Mutational analysis of a nanobody designed against the toxin RelE

The starting design was a 123-residue nanobody (VHH) that sat against strands, loops and a helix of the addiction module toxin RelE, from the Patescibacteria group. All structures were computed, and every statement about binding was inferred from them without measurement.

Target sequence: MQVIITPRVLKQYNRLPKTEQVKIKKKLLMLEQYPQEGKKLSGEYSELHSLKAWPYRIIYFIDNRQRKVYIVTISHRQGVYK

Starting design: EVQLLESGGGEVQPGGSLRLSCAASGFTSDAFSQSWYRQAPGKQREWVSVIMPLNIIRYAESVKGRFTISRDNAKNTLYLQMSSLRAEDTAVYYCVRRDLDDDSPDFGFLSYWGQGTLVTVKP

Folding the sequences together gives this model.
């Protein structure tokens, strides 16, 4: 499947340290081959998946009709934004 | 300070319409979901609808086709357009915002709740 990255997510990626960028890029390339690898979220978020890339996770949406994987955000695991 | 303020509740006849609004202020995350929940007297709180980034929208089966969730990002306001209202739609409606950038053992999403607005559908 094609992985789609928005301008917003690209900005997140570019702000990461280079070592984290390498890790995130490997995970994004893996999603092209294995889009089901991340955990499917539950409840109202059941359209979303979460793939671990410690200390981050990648939140994404699978559009099977268009054969695309949309990256929603690169989330920081510690909630440091508070 | 973060705040969610619901409005638009009131009394309406069966088959009527109402639009709920939820004004948000003080939030800094730009990767978030916004939801409506409701709680009828004597019942557990239930999910109604969600809008997520990329305009991914979901509805509870009980409201599908009758309710429409939307938002105006310029006004930082979430809406719920309710149509074809029924007695079972009588409840306190809450708007909820969750930051998708946060983590916890489960979903990892920090949640913020409004105070609720009452919707009463009279027989």
């Amino acid at each position: 499947m094609q992985v789609i990255i928005t301008p917003r997510v690209l900005k997140q990626y570019n702000r990461l340290p280079k070592t984290e960028q390498v890790k995130i890029k490997k995970k994004l390339l893996m999603l092209e081959q294995y889009p089901q690898e991340g955990k499917k979220l539950s409840g109202e978020y059941s359209e979303l998946h979460s793939l671990k890339a410690w200390p981050y996770r990648i939140i994404y949406f699978i559009d099977n009709r268009q054969r695309k994987v949309y990256i929603v955000t690169i989330s920081h695991r510690q909630g440091v934004y508070k | 300070e973060v705040q969610l303020l619901e409005s638009g509740g009131g009394e309406v006849q069966p088959g009527g319409s109402l639009r709920l609004s939820c004004a948000a202020s003080g939030f800094t995350s730009d990767a978030f979901s916004q939801s409506w929940y409701r709680q009828a007297p004597g019942k557990q709180r239930e999910w109604v609808s969600v809008i997520m980034p990329l305009n991914i929208i979901r509805y509870a089966e009980s409201v599908k086709g009758r309710f429409t969730i939307s938002r105006d990002n310029a006004k930082n306001t979430l809406y719920l357009q309710m149509s074809s209202l029924r007695a079972e739609d009588t409840a306190v409606y809450y708007c909820v915002r969750r930051d998708l950038d946060d983590d916890s053992p489960d979903f990892g999403f920090l949640s913020y709740w409004g105070q609720g607005t009452l919707v009463t559908v009279k027989p």

Residues are numbered sequentially along each chain, not by an antibody scheme. Binder S35, Y37, W47, V50 and R98 surrounded target E44, while CDR2 lay across target Y45, E47, L48, F61, Y70 and V72. In CDR3, binder D101 engaged target R8, T73, S75 and H76, and binder F107 and F109 rested on target L41. Each variant was made from the best design so far, termed the incumbent, and compared with it.

(1) A31V, D103E and F109E replaced residues that contacted target T73, R57, and L41 and Y45, respectively. The mutations were predicted to leave the binder about as able to bind, and the starting design was kept. The pose shifted: V31 also reached target R8, E103 moved to target Q78 and G79, and E109 found no steady partner. New packing by binder L100 and F107 may have offset the lost ring.

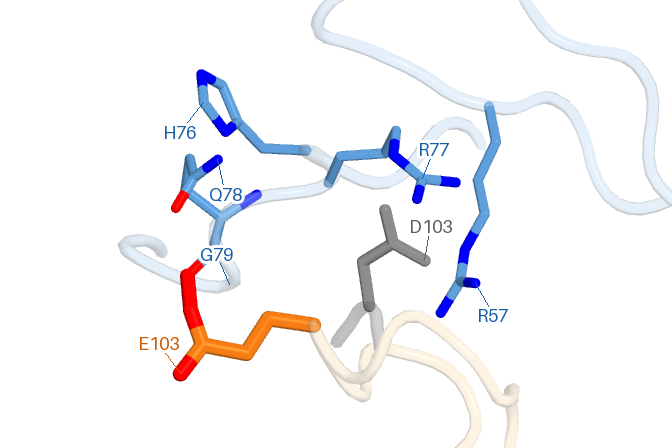
Binder mutation D103E, with the old side chain in gray, the new one in orange, and target R57 and H76 to G79 in blue. Throughout, dashed lines are the polar contacts of just the one model drawn; the text goes by what most predictions agree on, which may be fewer bonds.

(2) M52L, R58K and F107E altered residues lying against target Y45 and L48, E44 and E47, and L41 and R57, respectively. In the model, they left the binder binding more tightly, and this variant became the incumbent. L52 preserved the methionine's contacts, K58 hydrogen-bonded to target S46, and E107 formed a salt bridge with target K39. An acid plausibly suited this basic region, although no mutation was tested alone.

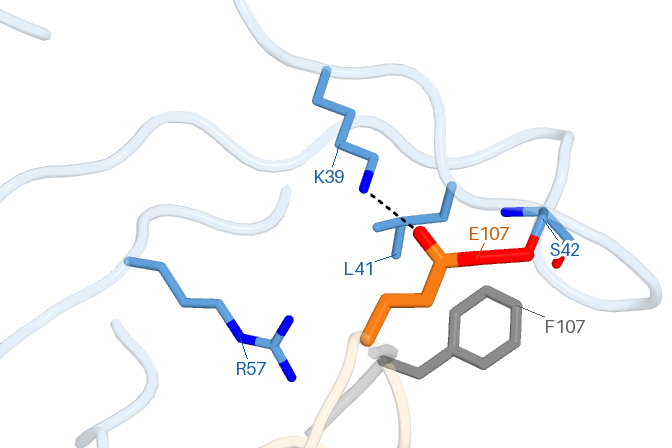
F107E beside target K39, L41, S42 and R57.

(3) S35N, L54I and D103L changed a serine bonded to target E44, a leucine against target F61 and Y70, and an aspartate along target H76 to Q78. Their predicted effect was to weaken the interaction, and they were dropped. N35 scarcely reached target E44, I54 kept both aromatic partners, and L103 lay against target R57 and S75. Lost hydrogen bonds at binder positions 35 and 103 were a likely cost.

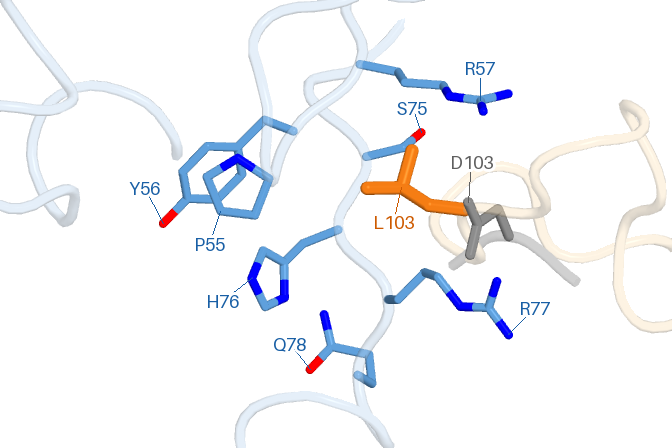
D103L among target P55 to R57 and S75 to Q78.

(4) K58R restored arginine where lysine touched target S46 and E47, and L110D replaced a leucine with no steady target contact. So edited, the binder was expected to bind less strongly, and the incumbent stood. R58 added a salt bridge to target E47 and a hydrogen bond to target G43, while D110 stayed unengaged. Binder D103 and G108 lost backbone hydrogen bonds, suggesting that a disturbed CDR3 outweighed the gains.

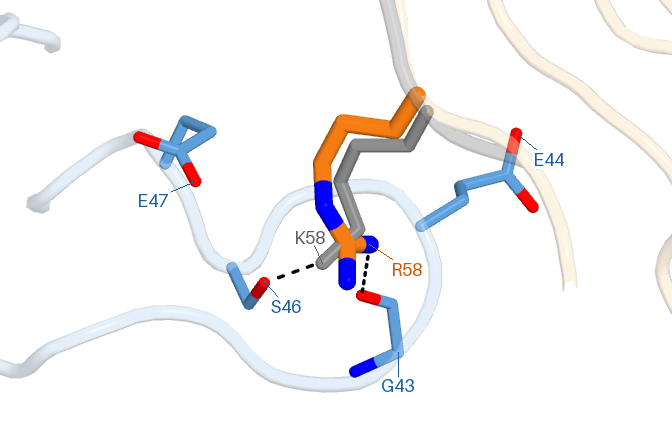
K58R beside target G43, E44, S46 and E47.

(5) L100Y, D101P and E107F replaced a leucine backbone-bonded to target S75, an aspartate engaging target R8, Q12, T73, S75 and H76, and a glutamate paired with target K39. Predicted binding trailed the incumbent's by a wide margin. No reliable pose emerged, so contacts could not explain the loss. Proline lacks an amide hydrogen and might have disrupted backbone pairing.

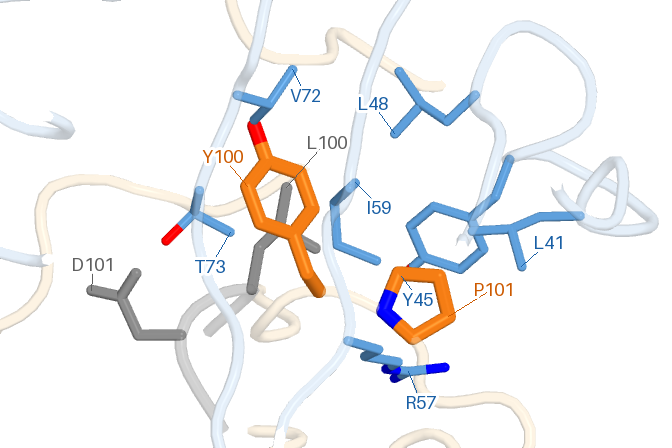
D101P and L100Y laid onto the earlier design's pose, near target Y45, L48, R57, V72 and T73.

(6) V50L enlarged a side chain touching target E44, and L100V shortened a residue whose backbone bonded to target S75. The pair was predicted to leave the binder far less able to bind and was discarded. The binder could not be placed with confidence, so crowding around target E44 remained only a conjecture.

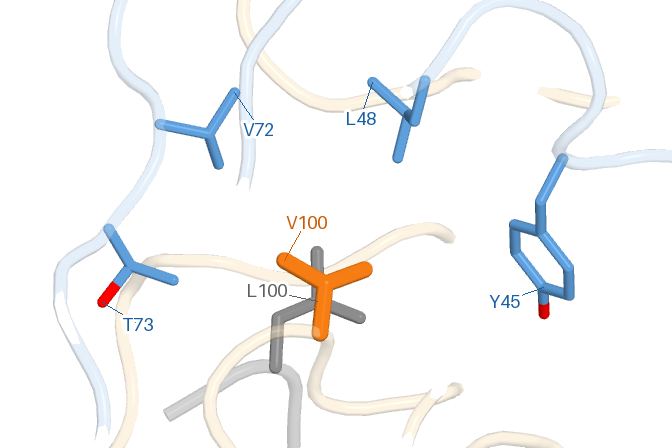
L100V with target Y45, L48, V72 and T73.

(7) D102H and D103T replaced two aspartates, the first only grazing the target and the second running along target H76 to Q78. As modelled, they left the binder binding more tightly, and both were carried forward. Both new residues bonded through their backbones to target S75. T103 also hydrogen-bonded through its hydroxyl to target R57 and S75 and paired with the backbone of target H76 and Q78. This network apparently outweighed losses elsewhere, including the salt bridge to target K39.

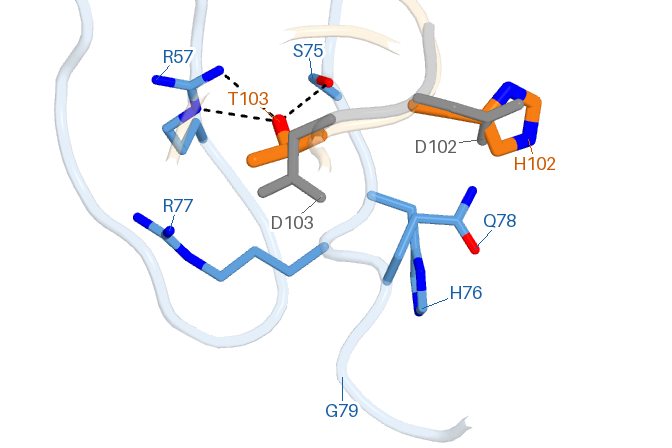
D103T and D102H alongside target R57 and S75 to G79.

(8) I56F enlarged a residue against target E47 and F61, and T103D reverted the threonine that engaged target R57 and S75 to Q78. The computed effect was a weaker interaction, and neither was retained. F56 touched only target F61. D103 formed a salt bridge with target R57 but lacked the bonds to target S75 and Q78, so charge pairing may have been a poor exchange for them.

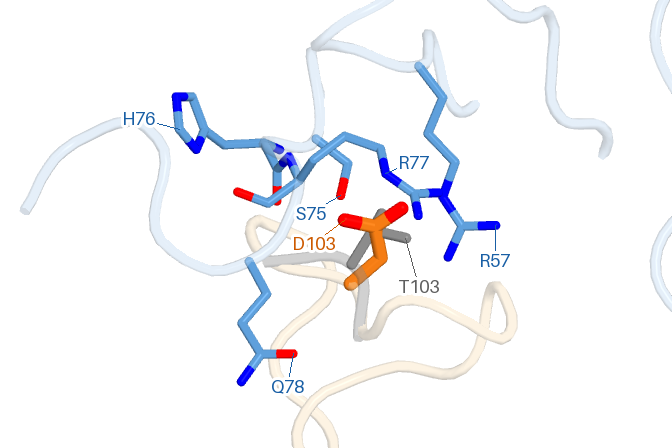
T103D with target R57 and S75 to Q78.

(9) H102D and E107F removed a histidine backbone-bonded to target S75 and a glutamate that now formed salt bridges with target R57 and R77. With these reversions, the binder was expected to bind less strongly, leaving the incumbent in place. D102 leaned on target Q78, F107 made no lasting contact, and binder T103 lost its bonds to target S75. The threonine's fit therefore seemed to depend on the surrounding loop.

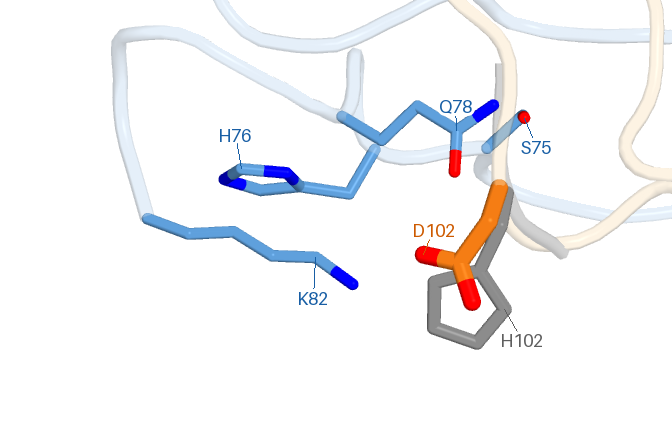
H102D near target S75, H76, Q78 and K82.

(10) A31V, H102G and T103D changed residues contacting target T73, S75, and R57 and S75 to Q78, respectively. Predicted binding fell behind that of the incumbent. V31 added contact with target R8, G102 hardly met the target, and D103 held only target H76 and Q78. Binder L100 and D101 also lost hydrogen bonds, perhaps because glycine made the loop more flexible.

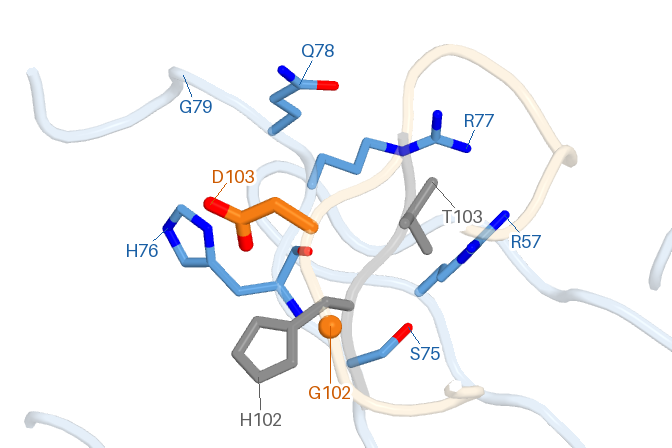
T103D and H102G beside target R57 and S75 to G79.

(11) A31V, L52M and L54S altered nonpolar contacts with target T73, Y45 and L48, and F61 and Y70, respectively. The variant was predicted to be much less able to bind and was set aside. V31 touched only target R8, M52 only target L48, and S54 only target F61. Thinner coverage of this hydrophobic surface was a likely cause, as a small polar serine cannot cover aromatic rings as leucine does.

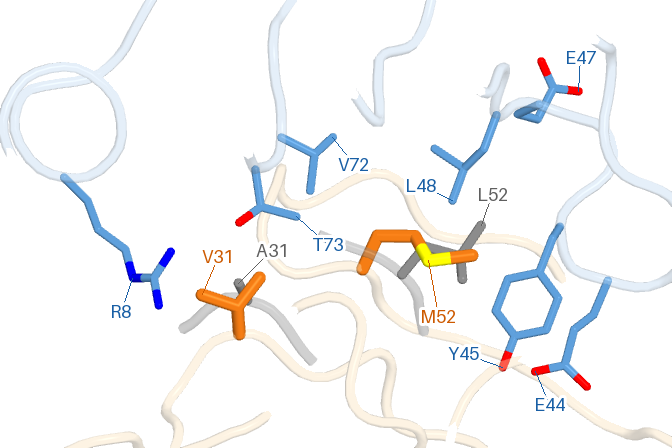
L52M and A31V with target R8, Y45, L48 and T73.

(12) I56V trimmed a side chain against target E47 and F61, and D101L removed a carboxylate bonded to target R8, Q12 and T73. In the prediction, they left the binder binding far less tightly, and the incumbent remained. V56 kept both partners, whereas L101 made only backbone bonds, to target S75 and H76. This pointed to the missing carboxylate, since leucine can neither pair with arginine nor accept side-chain hydrogen bonds.

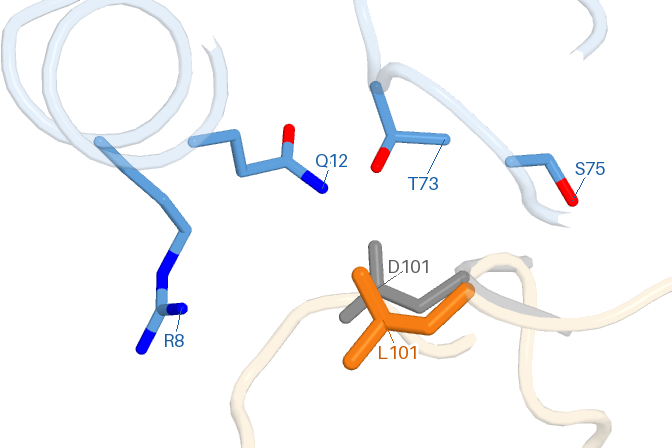
D101L near target R8, Q12, T73 and S75.

(13) L52Y and F109Y replaced a leucine on target Y45 and L48 and a phenylalanine on target L41, Y45, R57 and I59. Their predicted effect was to weaken the interaction greatly, and both were rejected. No dependable pose was available to show why. Extra bulk and hydroxyl groups may have fitted poorly into these largely nonpolar sites.

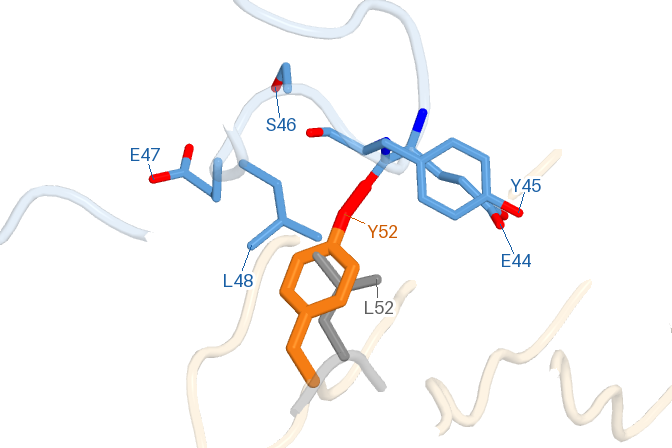
L52Y beside target E44 to L48.

(14) D101Y, T103D and E107F replaced the aspartate paired with target R8, the threonine along target S75 to Q78, and the glutamate bridging target R57 and R77. Edited this way, the binder was expected to bind far less strongly than the incumbent. Y101 lay against target I74 and H76, and F107 had no steady partner. D103 took over the bridges to target R57 and R77, which apparently could not compensate for the two acids removed.

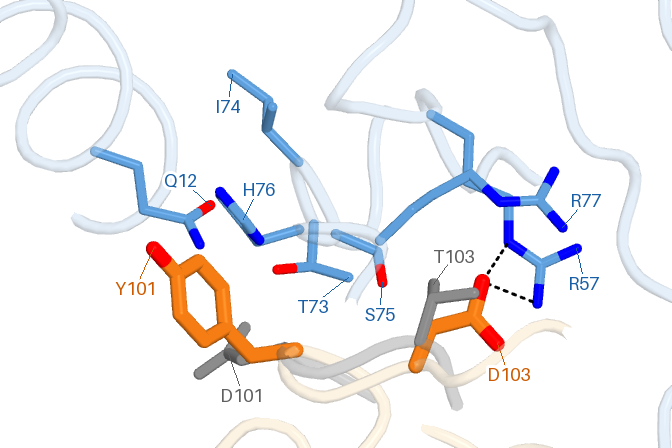
T103D and D101Y with target Q12, R57 and T73 to R77.

(15) K58R and T103D reverted a lysine touching target S46 and E47 and the threonine engaging target R57 and S75 to Q78. Computed binding trailed that of the incumbent. R58 and D103 gained salt bridges to target E47 and R57, respectively, but binder E107 lost its bridge to target R77 and binder S33 its bond to target Y45. The two CDR3 acids may have competed for one basic patch.

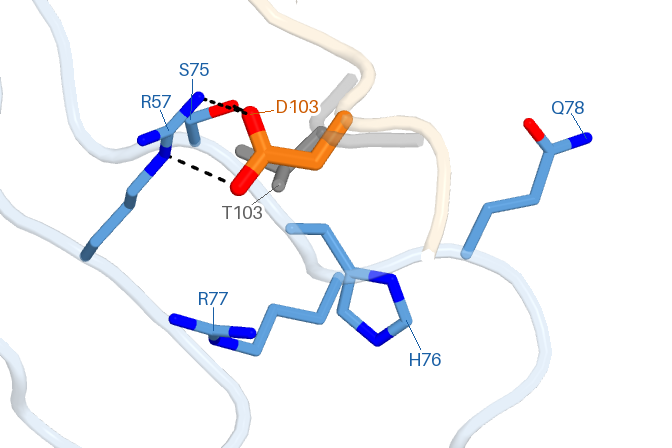
T103D alongside target R57, S75, H76, R77 and Q78.

(16) T103E put a long acid in place of the threonine bonded to target R57 and S75, and E107D shortened the acid bridging target R57 and R77. The pair was predicted to leave the binder less able to bind and was not kept. E103 paired with both arginines but lacked the bonds to target S75 and Q78, while D107 bridged only to target R77. Hydrogen-bond geometry again seemed to matter more than charge at binder position 103.

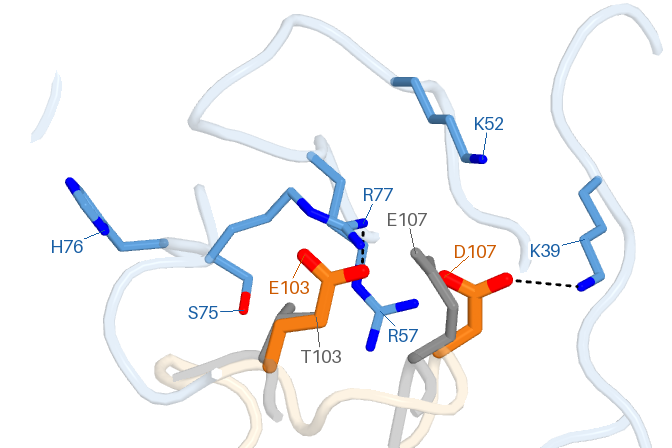
T103E and E107D among target K39, K52, R57 and S75 to R77.

(17) L52M, L100F and T103D changed residues contacting target Y45 and L48, S75, and R57 and S75 to Q78, respectively. As modelled, they left the binder binding much less tightly than the incumbent. M52 and F100 both pressed on target Y45 and L48, and D103 paired with target R57 and R77. Binder positions 100 to 103 all lost their backbone bonds to the target, suggesting that the new ring pulled the loop out of register.

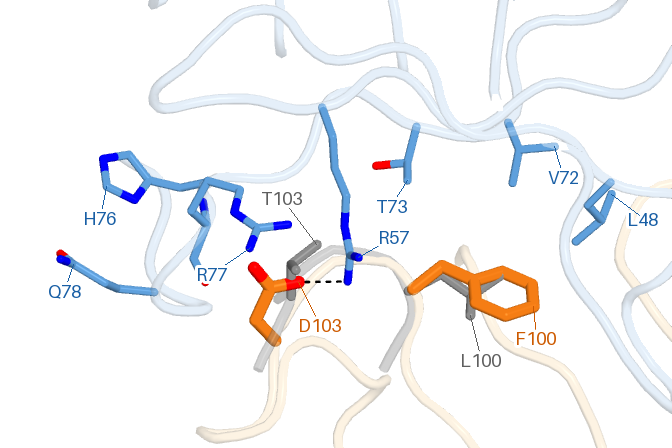
T103D and L100F near target L48, R57, V72, T73 and H76 to Q78.

(18) S33A removed a hydroxyl bonded to target Y45, and E107D shortened the glutamate bridging target R57 and R77. Their predicted effect was to strengthen the interaction, and this variant became the incumbent. A33 and binder L100 settled against target Y45, D107 kept the bridge to target R77, and binder W47 and G108 gained hydrogen bonds to target E44 and R57, respectively. Closer packing around the tyrosine may have helped. E107D had also appeared in variant 16, so its own contribution remained uncertain.

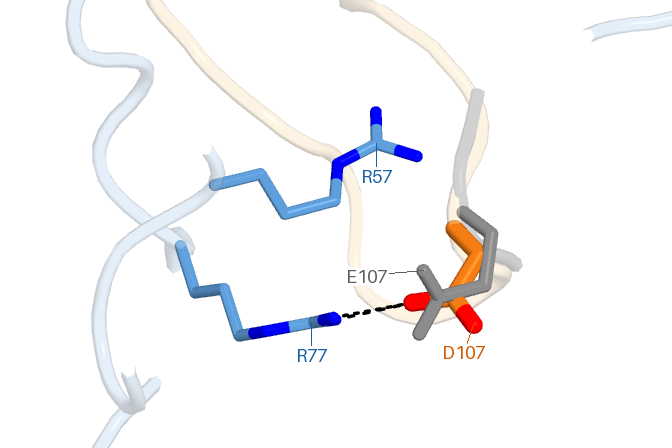
E107D with target R57 and R77.

(19) D101Y and T103D replaced the aspartate bonded to target R8, T73 and H76 and the threonine engaging target R57 and S75 to Q78. Predicted binding fell far short of the incumbent's. Y101 rested on target Q12 and kept its backbone pairing with target H76, while D103 bridged to target R57. As in variants 12 and 14, losing the carboxylate's bonds to target R8 and T73 was the likely main cost.

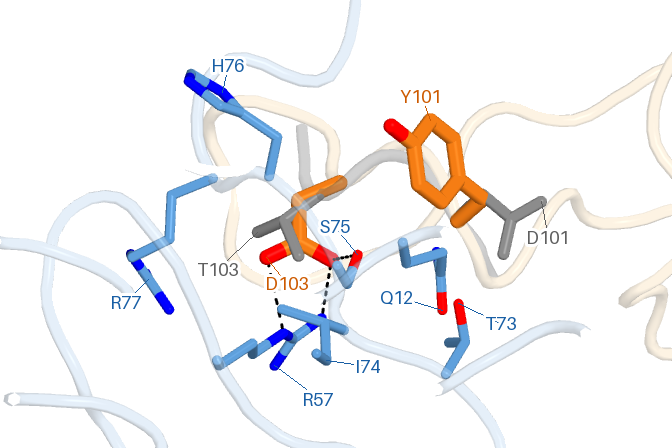
T103D and D101Y beside target Q12, R57 and T73 to R77.

The best design overall was variant 18, which carried S33A, M52L, R58K, D102H, D103T and F107D relative to the start. It was predicted to bind far better than the starting design, and its interface was modelled with confidence.

Final design: EVQLLESGGGEVQPGGSLRLSCAASGFTSDAFAQSWYRQAPGKQREWVSVILPLNIIKYAESVKGRFTISRDNAKNTLYLQMSSLRAEDTAVYYCVRRDLDHTSPDDGFLSYWGQGTLVTVKP

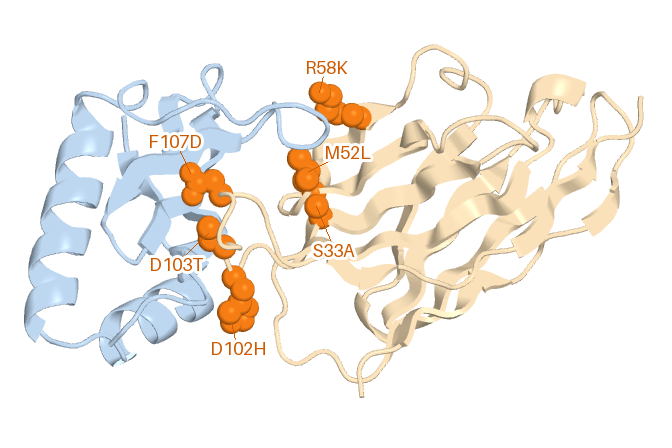
The whole final complex, with the target in pale blue, the binder in pale orange, and side chains that differ from the start as orange spheres.

Because mutations were always combined, preferences at single positions were inferences. The predictions favored enclosing target E44 with hydrogen-bond donors at binder S35, Y37 and W47, a positive charge at R98 and a compact V50. They favored nonpolar side chains at binder A33, L52, L100 and F109 around target Y45, aliphatic L54 and I56 over target F61, and lysine rather than arginine at binder position 58.

In CDR3, the predictions favored backbone hydrogen bonding along target S75 to Q78, supported by aspartate at binder position 101 for target R8 and T73, histidine at 102, a small hydroxyl-bearing threonine at 103, and an acid at 107 facing target R57 and R77. The changes to avoid were replacing binder D101 or L100, enlarging binder V50, making L54 small and polar, and introducing tyrosines at 52 and 109, all of which accompanied large predicted losses. Extra salt bridges from binder positions 58 or 103 never accompanied a predicted gain.